Engineer: The target is a bacterial GIY-YIG domain-containing protein: MKKGRKREWAVYILRCGDGSLYTGIAKDVAARVERHRRGKGAAYTRTHLPVRLVYQEPRRTRSSALIREAQIKRMSRSSKKKMICGRYAGIDKIQN

The starting design is an antibody Fv: VH: QITLKESGPTLVKPTQTLTLTCTVSGFSLTKYEVHWIRQPPGKALEWLGVIYLNDQKHYNAAFMSRLTITKDNSKNQVVLTMNNMDPVDTATYYCARLAWTYDPRAYWGQGTLVTVSS VL: DIQMTQSPSSLSASVGDRVTITCKASQDVYFEVAWYQQKPGKAPKLLIYDSRFLQTGVPDRFSGSGYGTDFTFTISSLQPEDIATYFCQQDFKLPITFGQGTKLEIK

Co-folded model of the target and the binder:
Amino acid sequence: MKKGRKREWAVYILRCGDGSLYTGIAKDVAARVERHRRGKGAAYTRTHLPVRLVYQEPRRTRSSALIREAQIKRMSRSSKKKMICGRYAGIDKIQN
Amino acid sequence: QITLKESGPTLVKPTQTLTLTCTVSGFSLTKYEVHWIRQPPGKALEWLGVIYLNDQKHYNAAFMSRLTITKDNSKNQVVLTMNNMDPVDTATYYCARLAWTYDPRAYWGQGTLVTVSS
Amino acid sequence: DIQMTQSPSSLSASVGDRVTITCKASQDVYFEVAWYQQKPGKAPKLLIYDSRFLQTGVPDRFSGSGYGTDFTFTISSLQPEDIATYFCQQDFKLPITFGQGTKLEIK
């Protein structure tokens, strides 16, 4: 898996099957999301499948990712919605 | 080439059990979930349920008392079983692989019309 | 369950017209709405995913917009081959639910 070895950290948000949001960090978000999909991720996501990635942002270090993760977890649902949907605003297509 | 094809009886009597098989090709059931969706004539699509790559299942609450979805990864088959059929269950039944984060394409079977009548 | 209320239920327009169809979700679905085209006797065909992105191979006269609860599907210049039923789908929360559809006819 070439992508995860040289990648910087990222903070990501999953939308769970009940509409709830889960925030985590990873170096290889695609691999981490696949692990969640298989039911082998966090305890929360195992009981709230299916999951879908709805947000990610890169961070240069693990410490910066952890700080950002904590910031996102403190956000209200309304603020998270604006952030997530702002990434999808306009007619621009989603690119990985 | 990715395909899904529904097969099974086209006529079922009331109270009988319907069994439909979705045969998939071009992808692995160990990597993708498969949905069952139906469409009564002239009406909206109704989602029935899904089976995930790890065999976890979710059913629409409206049908869950009589609905079972199973799969056999080695045979590329997903099986829908619905007990106690009624004329209101007359519909075209589809299996589908729906879009997700890293593959936004949707693949539907051609559908099979199941008529429930005496 | 999240109900998807679509309007209008039927629509008649001329070739070249701009056509607009709306879909309202009963709860917030963020951007997780898809739009499908269905011709008689055929399986649904995905046109738009995640509210606004065109599926590969779909002509750019089709577009979508919106987030939250209010979503719009537009055909910028109606063509004869666009005769079909169109419907929205949310996949934000199980069960997946669909709009009732808009039957589009050409005058």

How does it sit on the target?

Analyst: Every structure and outcome here is a model's prediction, with no experiment behind it. Numbering runs sequentially along each chain.

The heavy chain meets the target helix running from Ala30 to Arg38, along with target Leu49, Pro50 and Leu53. Light CDR1 lies against target Lys81, Ile84, Cys85 and Tyr88, while light CDR3 follows the target stretch from Arg15 to Gly19. Acidic residues on the two chains form salt bridges with target Arg15, Arg37, Arg52 and Lys81. Each variant is compared with the best design so far, the template.

Engineer: Does lysine in place of light Phe53 hurt or help binding?

Analyst: It is predicted to help, and this variant becomes the template. Both side chains rest against target Tyr88 from CDR2, although light Arg52 loses its hydrogen bond to that tyrosine's backbone. The contacts don't explain the gain. Perhaps lysine suits a partly exposed site, touching the ring while its charged tip stays in water.

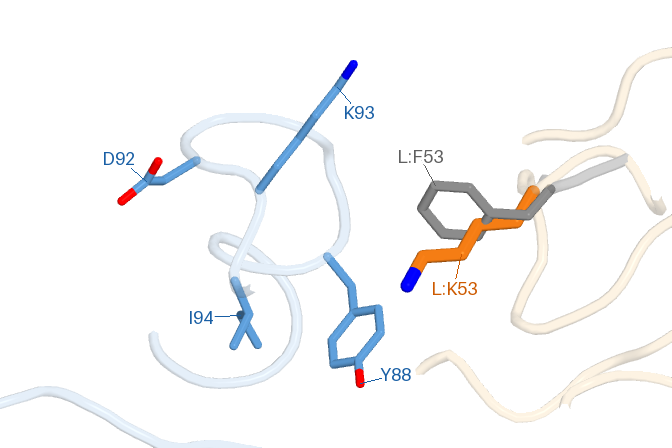
Lysine in place of light Phe53 near target Tyr88 and Asp92, with the old side chain gray, the new one orange and target residues blue. Dashes in these pictures mark polar contacts in a single prediction; the description keeps to bonds found in a majority of the models.

Engineer: Is the variant with tyrosine in place of light Leu94 a worse binder than the template?

Analyst: Yes, it is predicted to be far worse. This CDR3 leucine sits against target Pro50, and its backbone hydrogen-bonds to that of target Gly17. With tyrosine, no reliable binding arrangement emerges. The larger ring may not fit where the backbones come so close.

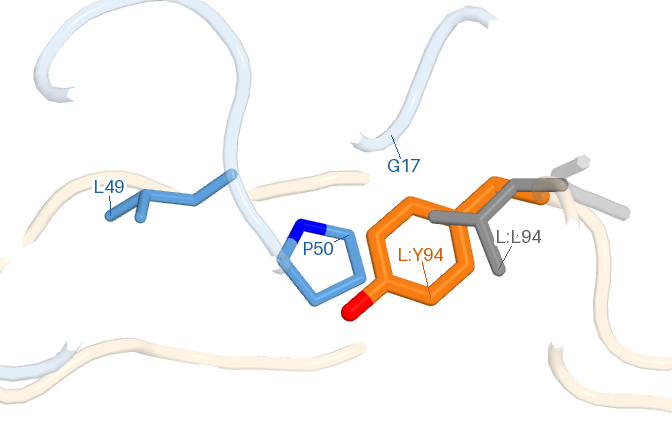
Tyrosine in place of light Leu94, with target Gly17, Leu49 and Pro50.

Engineer: Suppose I claim that threonine in place of light Leu94 makes a better binder. Do you agree?

Analyst: I disagree; computed binding is much worse. Again the antibody cannot be placed with confidence. Threonine is small, so excess bulk cannot account for both results. The site probably needs leucine's nonpolar shape and reach toward target Pro50, and the template keeps it.

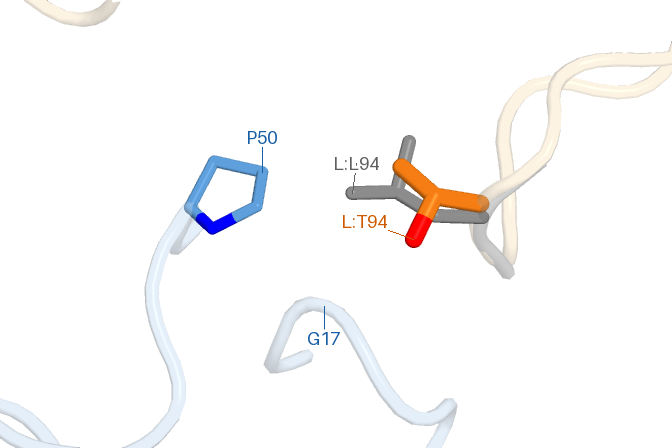
Threonine in place of light Leu94, laid onto the earlier design's pose beside target Gly17 and Pro50.

Engineer: Does glutamate in place of light Tyr30 help or hurt?

Analyst: It hurts predicted binding badly. In the template, this CDR1 tyrosine covers target Leu21, Lys81, Ile84 and Cys85, whereas the variant has no dependable pose. Putting a carboxylate on that largely nonpolar patch likely costs more than pairing with the target lysine could repay.

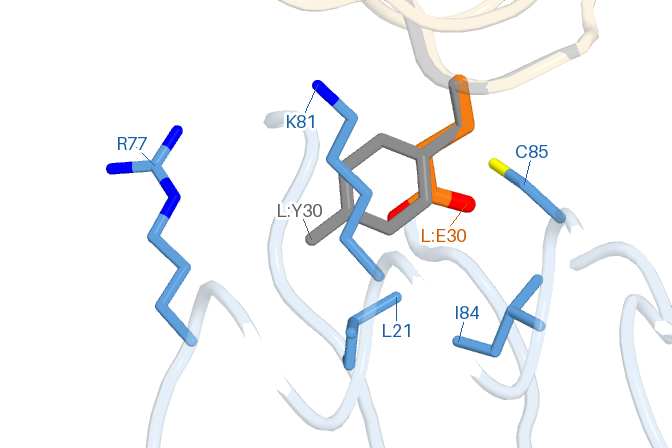
Glutamate in place of light Tyr30, laid onto the earlier design's pose with target Leu21, Lys81, Ile84 and Cys85.

Engineer: Is binding worse with leucine in place of light Lys53?

Analyst: Yes, far worse in the model, so lysine stays. The lysine leans on target Tyr88, but with leucine the whole pose becomes uncertain. Phenylalanine and lysine can engage an aromatic ring through stacking or cation–pi attraction. Leucine offers neither, which may be why it fares worst of the three.

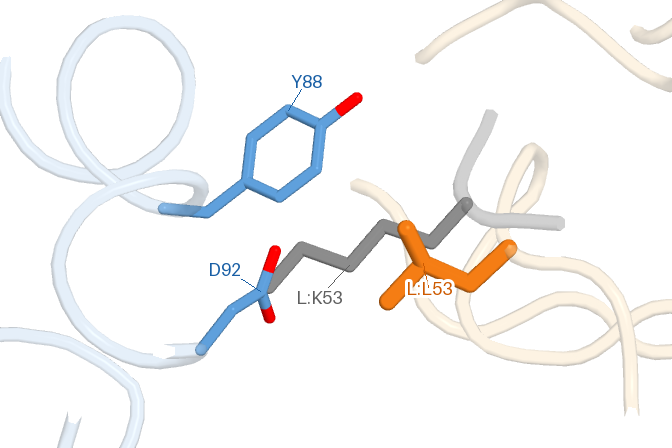
Leucine in place of light Lys53, with target Tyr88 and Asp92.

Engineer: The claim is that phenylalanine in place of heavy Tyr52 beats the template. Agree or disagree?

Analyst: Agree; it is predicted to bind far better, and the mutation is carried forward. Either ring, in CDR2, lies against target Leu49 and Pro50. Elsewhere, light Glu32 gains packing against target Arg52, and heavy His58 loses its hydrogen bond to the backbone of target Leu49. Those shifts hardly explain so large a gain. Only a hydroxyl is removed, so I infer that a polar group is unwelcome against this hydrophobic pair.

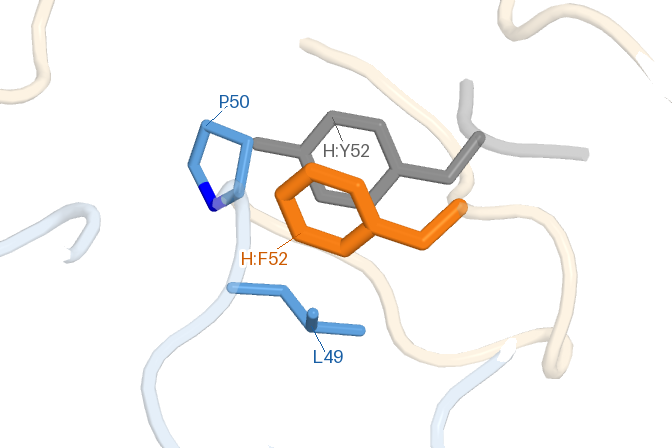
Phenylalanine in place of heavy Tyr52, with target Leu49 and Pro50.

Engineer: And phenylalanine in place of heavy Tyr32, does that hurt or help?

Analyst: Neither; expected binding is about the same, and the template stands. This CDR1 ring only grazes target Arg37, with or without its hydroxyl. Light Glu32 loses its packing against target Arg52 at no apparent cost. The hydroxyl probably matters little because the ring is so lightly engaged.

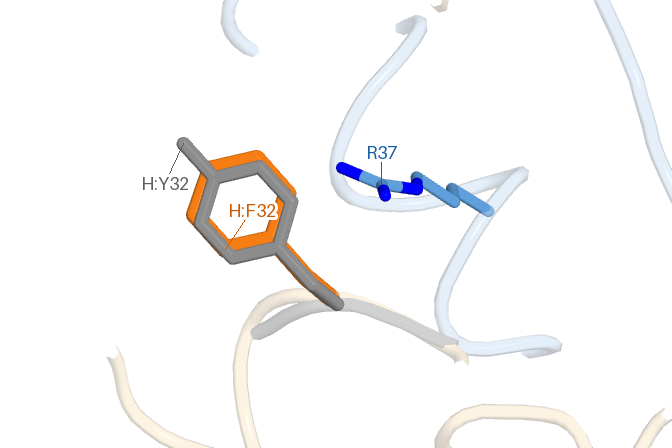
Phenylalanine in place of heavy Tyr32, with target Arg37.

Engineer: Does the variant with phenylalanine in place of heavy Trp100 bind worse than the template?

Analyst: Yes, the prediction is much worse. From CDR3, tryptophan presses against target Glu34 and Arg37 and hydrogen-bonds to the backbone of target Val51. Phenylalanine keeps only the arginine contact. Heavy Tyr102 now reaches target Leu53, and light Asp91 forms a salt bridge with target Arg52, but these don't compensate. Tryptophan's broad ring and its NH donor may both matter.

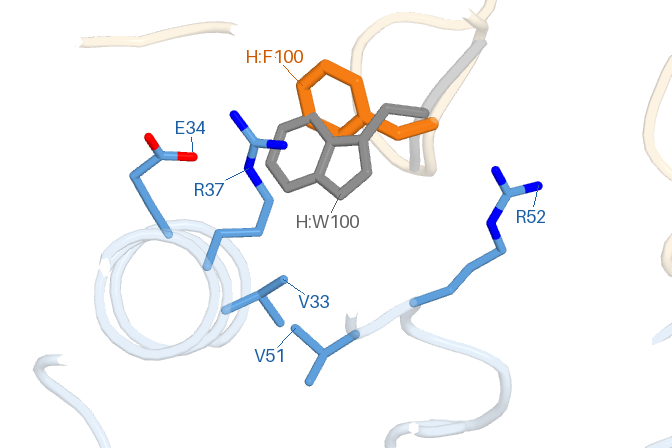
Phenylalanine in place of heavy Trp100, with target Glu34, Arg37 and Val51.

Engineer: Would you agree that leucine in place of heavy Asn54 gives a better binder?

Analyst: No, modelled binding is worse. This CDR2 asparagine brushes target Arg38, Gly39, Arg46 and Leu49, while leucine just skims target Arg38 and Lys40. Nearby, heavy Gln56 trades a hydrogen bond to the backbone of target Arg46 for contact with target Leu49. A small polar residue seems better suited to this positively charged edge, where leucine finds little to bury itself against.

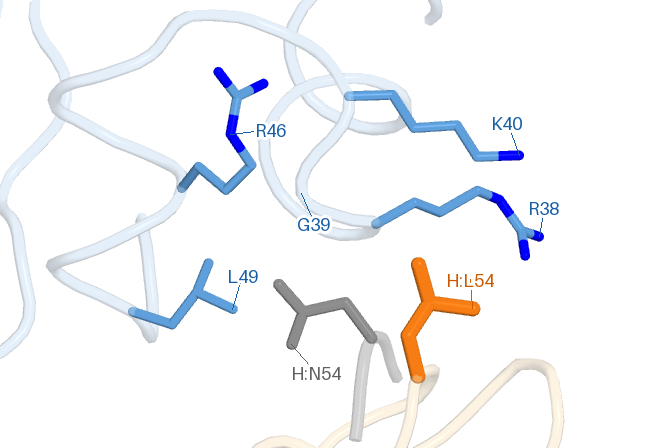
Leucine in place of heavy Asn54, with target Arg38, Gly39, Lys40, Arg46 and Leu49.

Engineer: Does serine in place of heavy Trp100 help binding or hurt it?

Analyst: It is predicted to hurt a great deal. Serine loses tryptophan's contacts with target Glu34 and Val51 and scarcely reaches target Arg37. Heavy Thr101 lets go of target Leu53, and heavy Tyr102 leaves target Ala30 for packing and hydrogen bonds with target Glu34. This suggests that a large ring also holds the loop in position, though the phenylalanine result implies that not just any ring suffices for binding.

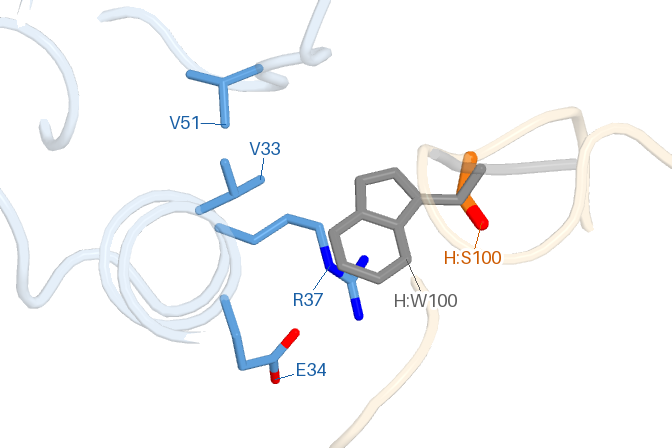
Serine in place of heavy Trp100, with target Val33, Glu34, Arg37 and Val51.

Engineer: Is the variant with alanine in place of heavy Tyr102 worse than the template?

Analyst: Yes, its computed binding is far weaker. The CDR3 tyrosine lies across target Ala30 and Val33, whereas alanine makes no lasting contact. Heavy Thr101 also loses its packing against target Leu53 and its hydrogen bond to that residue's backbone. A methyl group is presumably too short to reach the helix and steady the loop. The template keeps its heavy CDR3.

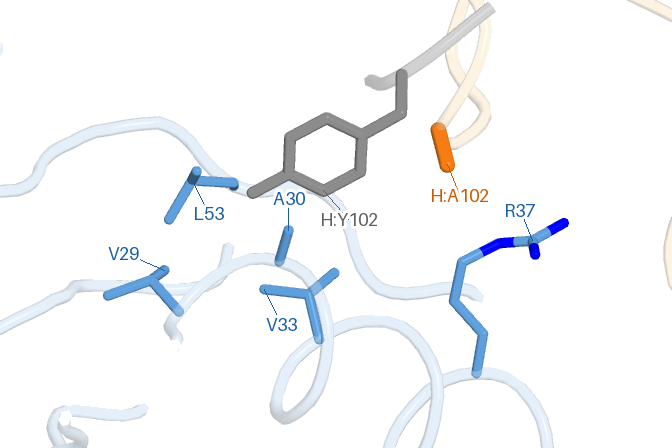
Alanine in place of heavy Tyr102, with target Ala30, Val33 and Leu53.

Engineer: Say I claim that isoleucine in place of light Tyr30 improves on the template. Agree or disagree?

Analyst: Agree; it is expected to bind better, and it becomes the template. Isoleucine keeps the contacts with target Lys81, Ile84 and Cys85 and adds target Val54. Around target Lys81, light Phe92 gains contact and light Asp28 swaps its salt bridge for a hydrogen bond from its own backbone. Light Glu32 loses packing against target Arg52. Taken with the glutamate result, this suggests that the patch prefers a compact hydrophobic side chain.

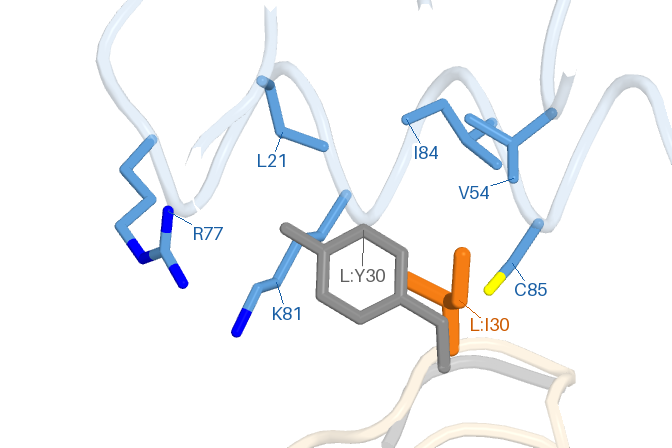
Isoleucine in place of light Tyr30, with target Val54, Lys81, Ile84 and Cys85.

Engineer: Does isoleucine in place of heavy Leu53 hurt or help?

Analyst: Neither, by prediction, so leucine remains. In CDR2 it touches target Arg37 and Arg38, while isoleucine touches only the latter. The different branching seems tolerable here, even with that contact gone.

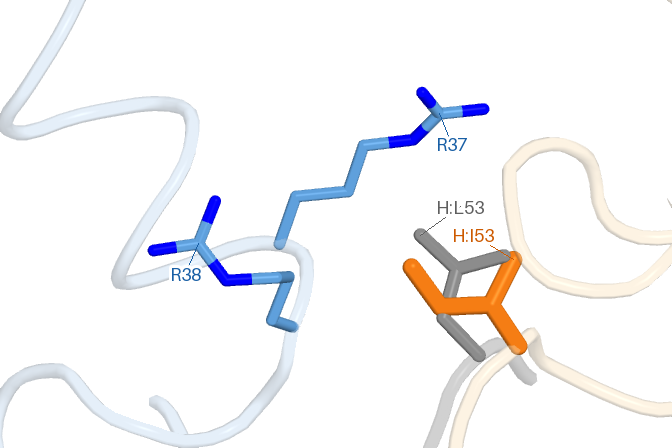
Isoleucine in place of heavy Leu53, with target Arg37 and Arg38.

Engineer: Is binding worse with glycine in place of light Asp28?

Analyst: No, it is modelled as equivalent, and the template is unchanged. Glycine gives up the aspartate's packing against target Lys81 but keeps the hydrogen bond to it. That bond comes from the CDR1 backbone, so it needs no side chain.

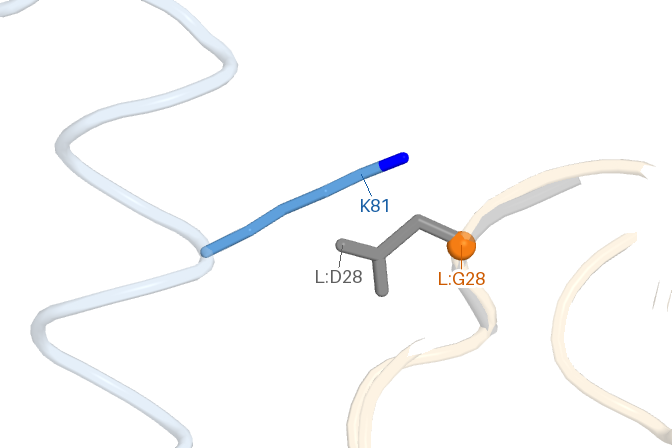
Glycine in place of light Asp28, with target Lys81.

Engineer: Take the claim that glutamine in place of light Asp28 makes a better binder. Do you agree?

Analyst: I disagree; predicted binding is about equal, so aspartate stays. Glutamine keeps both the backbone hydrogen bond and the packing with target Lys81. Since aspartate, glutamine and glycine perform alike, neither charge nor size appears to matter much here.

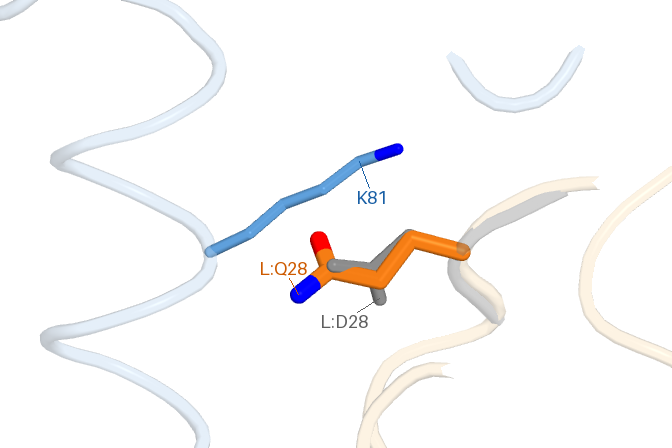
Glutamine in place of light Asp28, with target Lys81.

Engineer: Which design comes out best overall?

Analyst: The one with lysine in place of light Phe53, phenylalanine in place of heavy Tyr52 and isoleucine in place of light Tyr30. It is predicted to bind far better than the starting design, and its interface is modelled with confidence.

Its sequence is: VH: QITLKESGPTLVKPTQTLTLTCTVSGFSLTKYEVHWIRQPPGKALEWLGVIFLNDQKHYNAAFMSRLTITKDNSKNQVVLTMNNMDPVDTATYYCARLAWTYDPRAYWGQGTLVTVSS VL: DIQMTQSPSSLSASVGDRVTITCKASQDVIFEVAWYQQKPGKAPKLLIYDSRKLQTGVPDRFSGSGYGTDFTFTISSLQPEDIATYFCQQDFKLPITFGQGTKLEIK

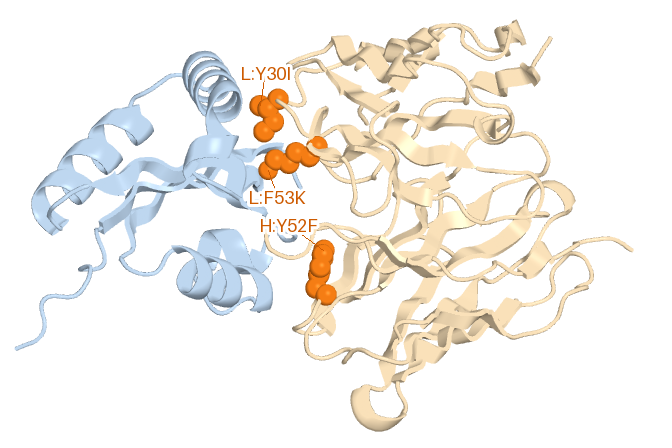
The whole final complex, with the target pale blue, the binder pale orange and the side chains that differ from the start as orange spheres.

Engineer: What does this target want from a binder?

Analyst: The predictions favor well-fitted hydrophobic side chains on its nonpolar patches: heavy Phe52 against target Leu49 and Pro50, light Leu94 against the same proline, and light Ile30 among target Val54, Ile84 and Cys85. They favor large aromatics in heavy CDR3, with Trp100 on target Glu34 and Arg37, and heavy Tyr102 on target Ala30 and Val33. Beside target Tyr88, light position 53 does best with lysine.

Salt bridges from heavy Glu33, light Glu32 and light Asp50 to the target's arginines persist, though no variant tests them. Heavy positions 32 and 53 accept conservative mutations, and light position 28 is more permissive still.

The predictions argue against shrinking either of those heavy CDR3 aromatics, putting a negative charge at light position 30, using tyrosine or threonine at light position 94, or placing leucine at light position 53 or heavy position 54.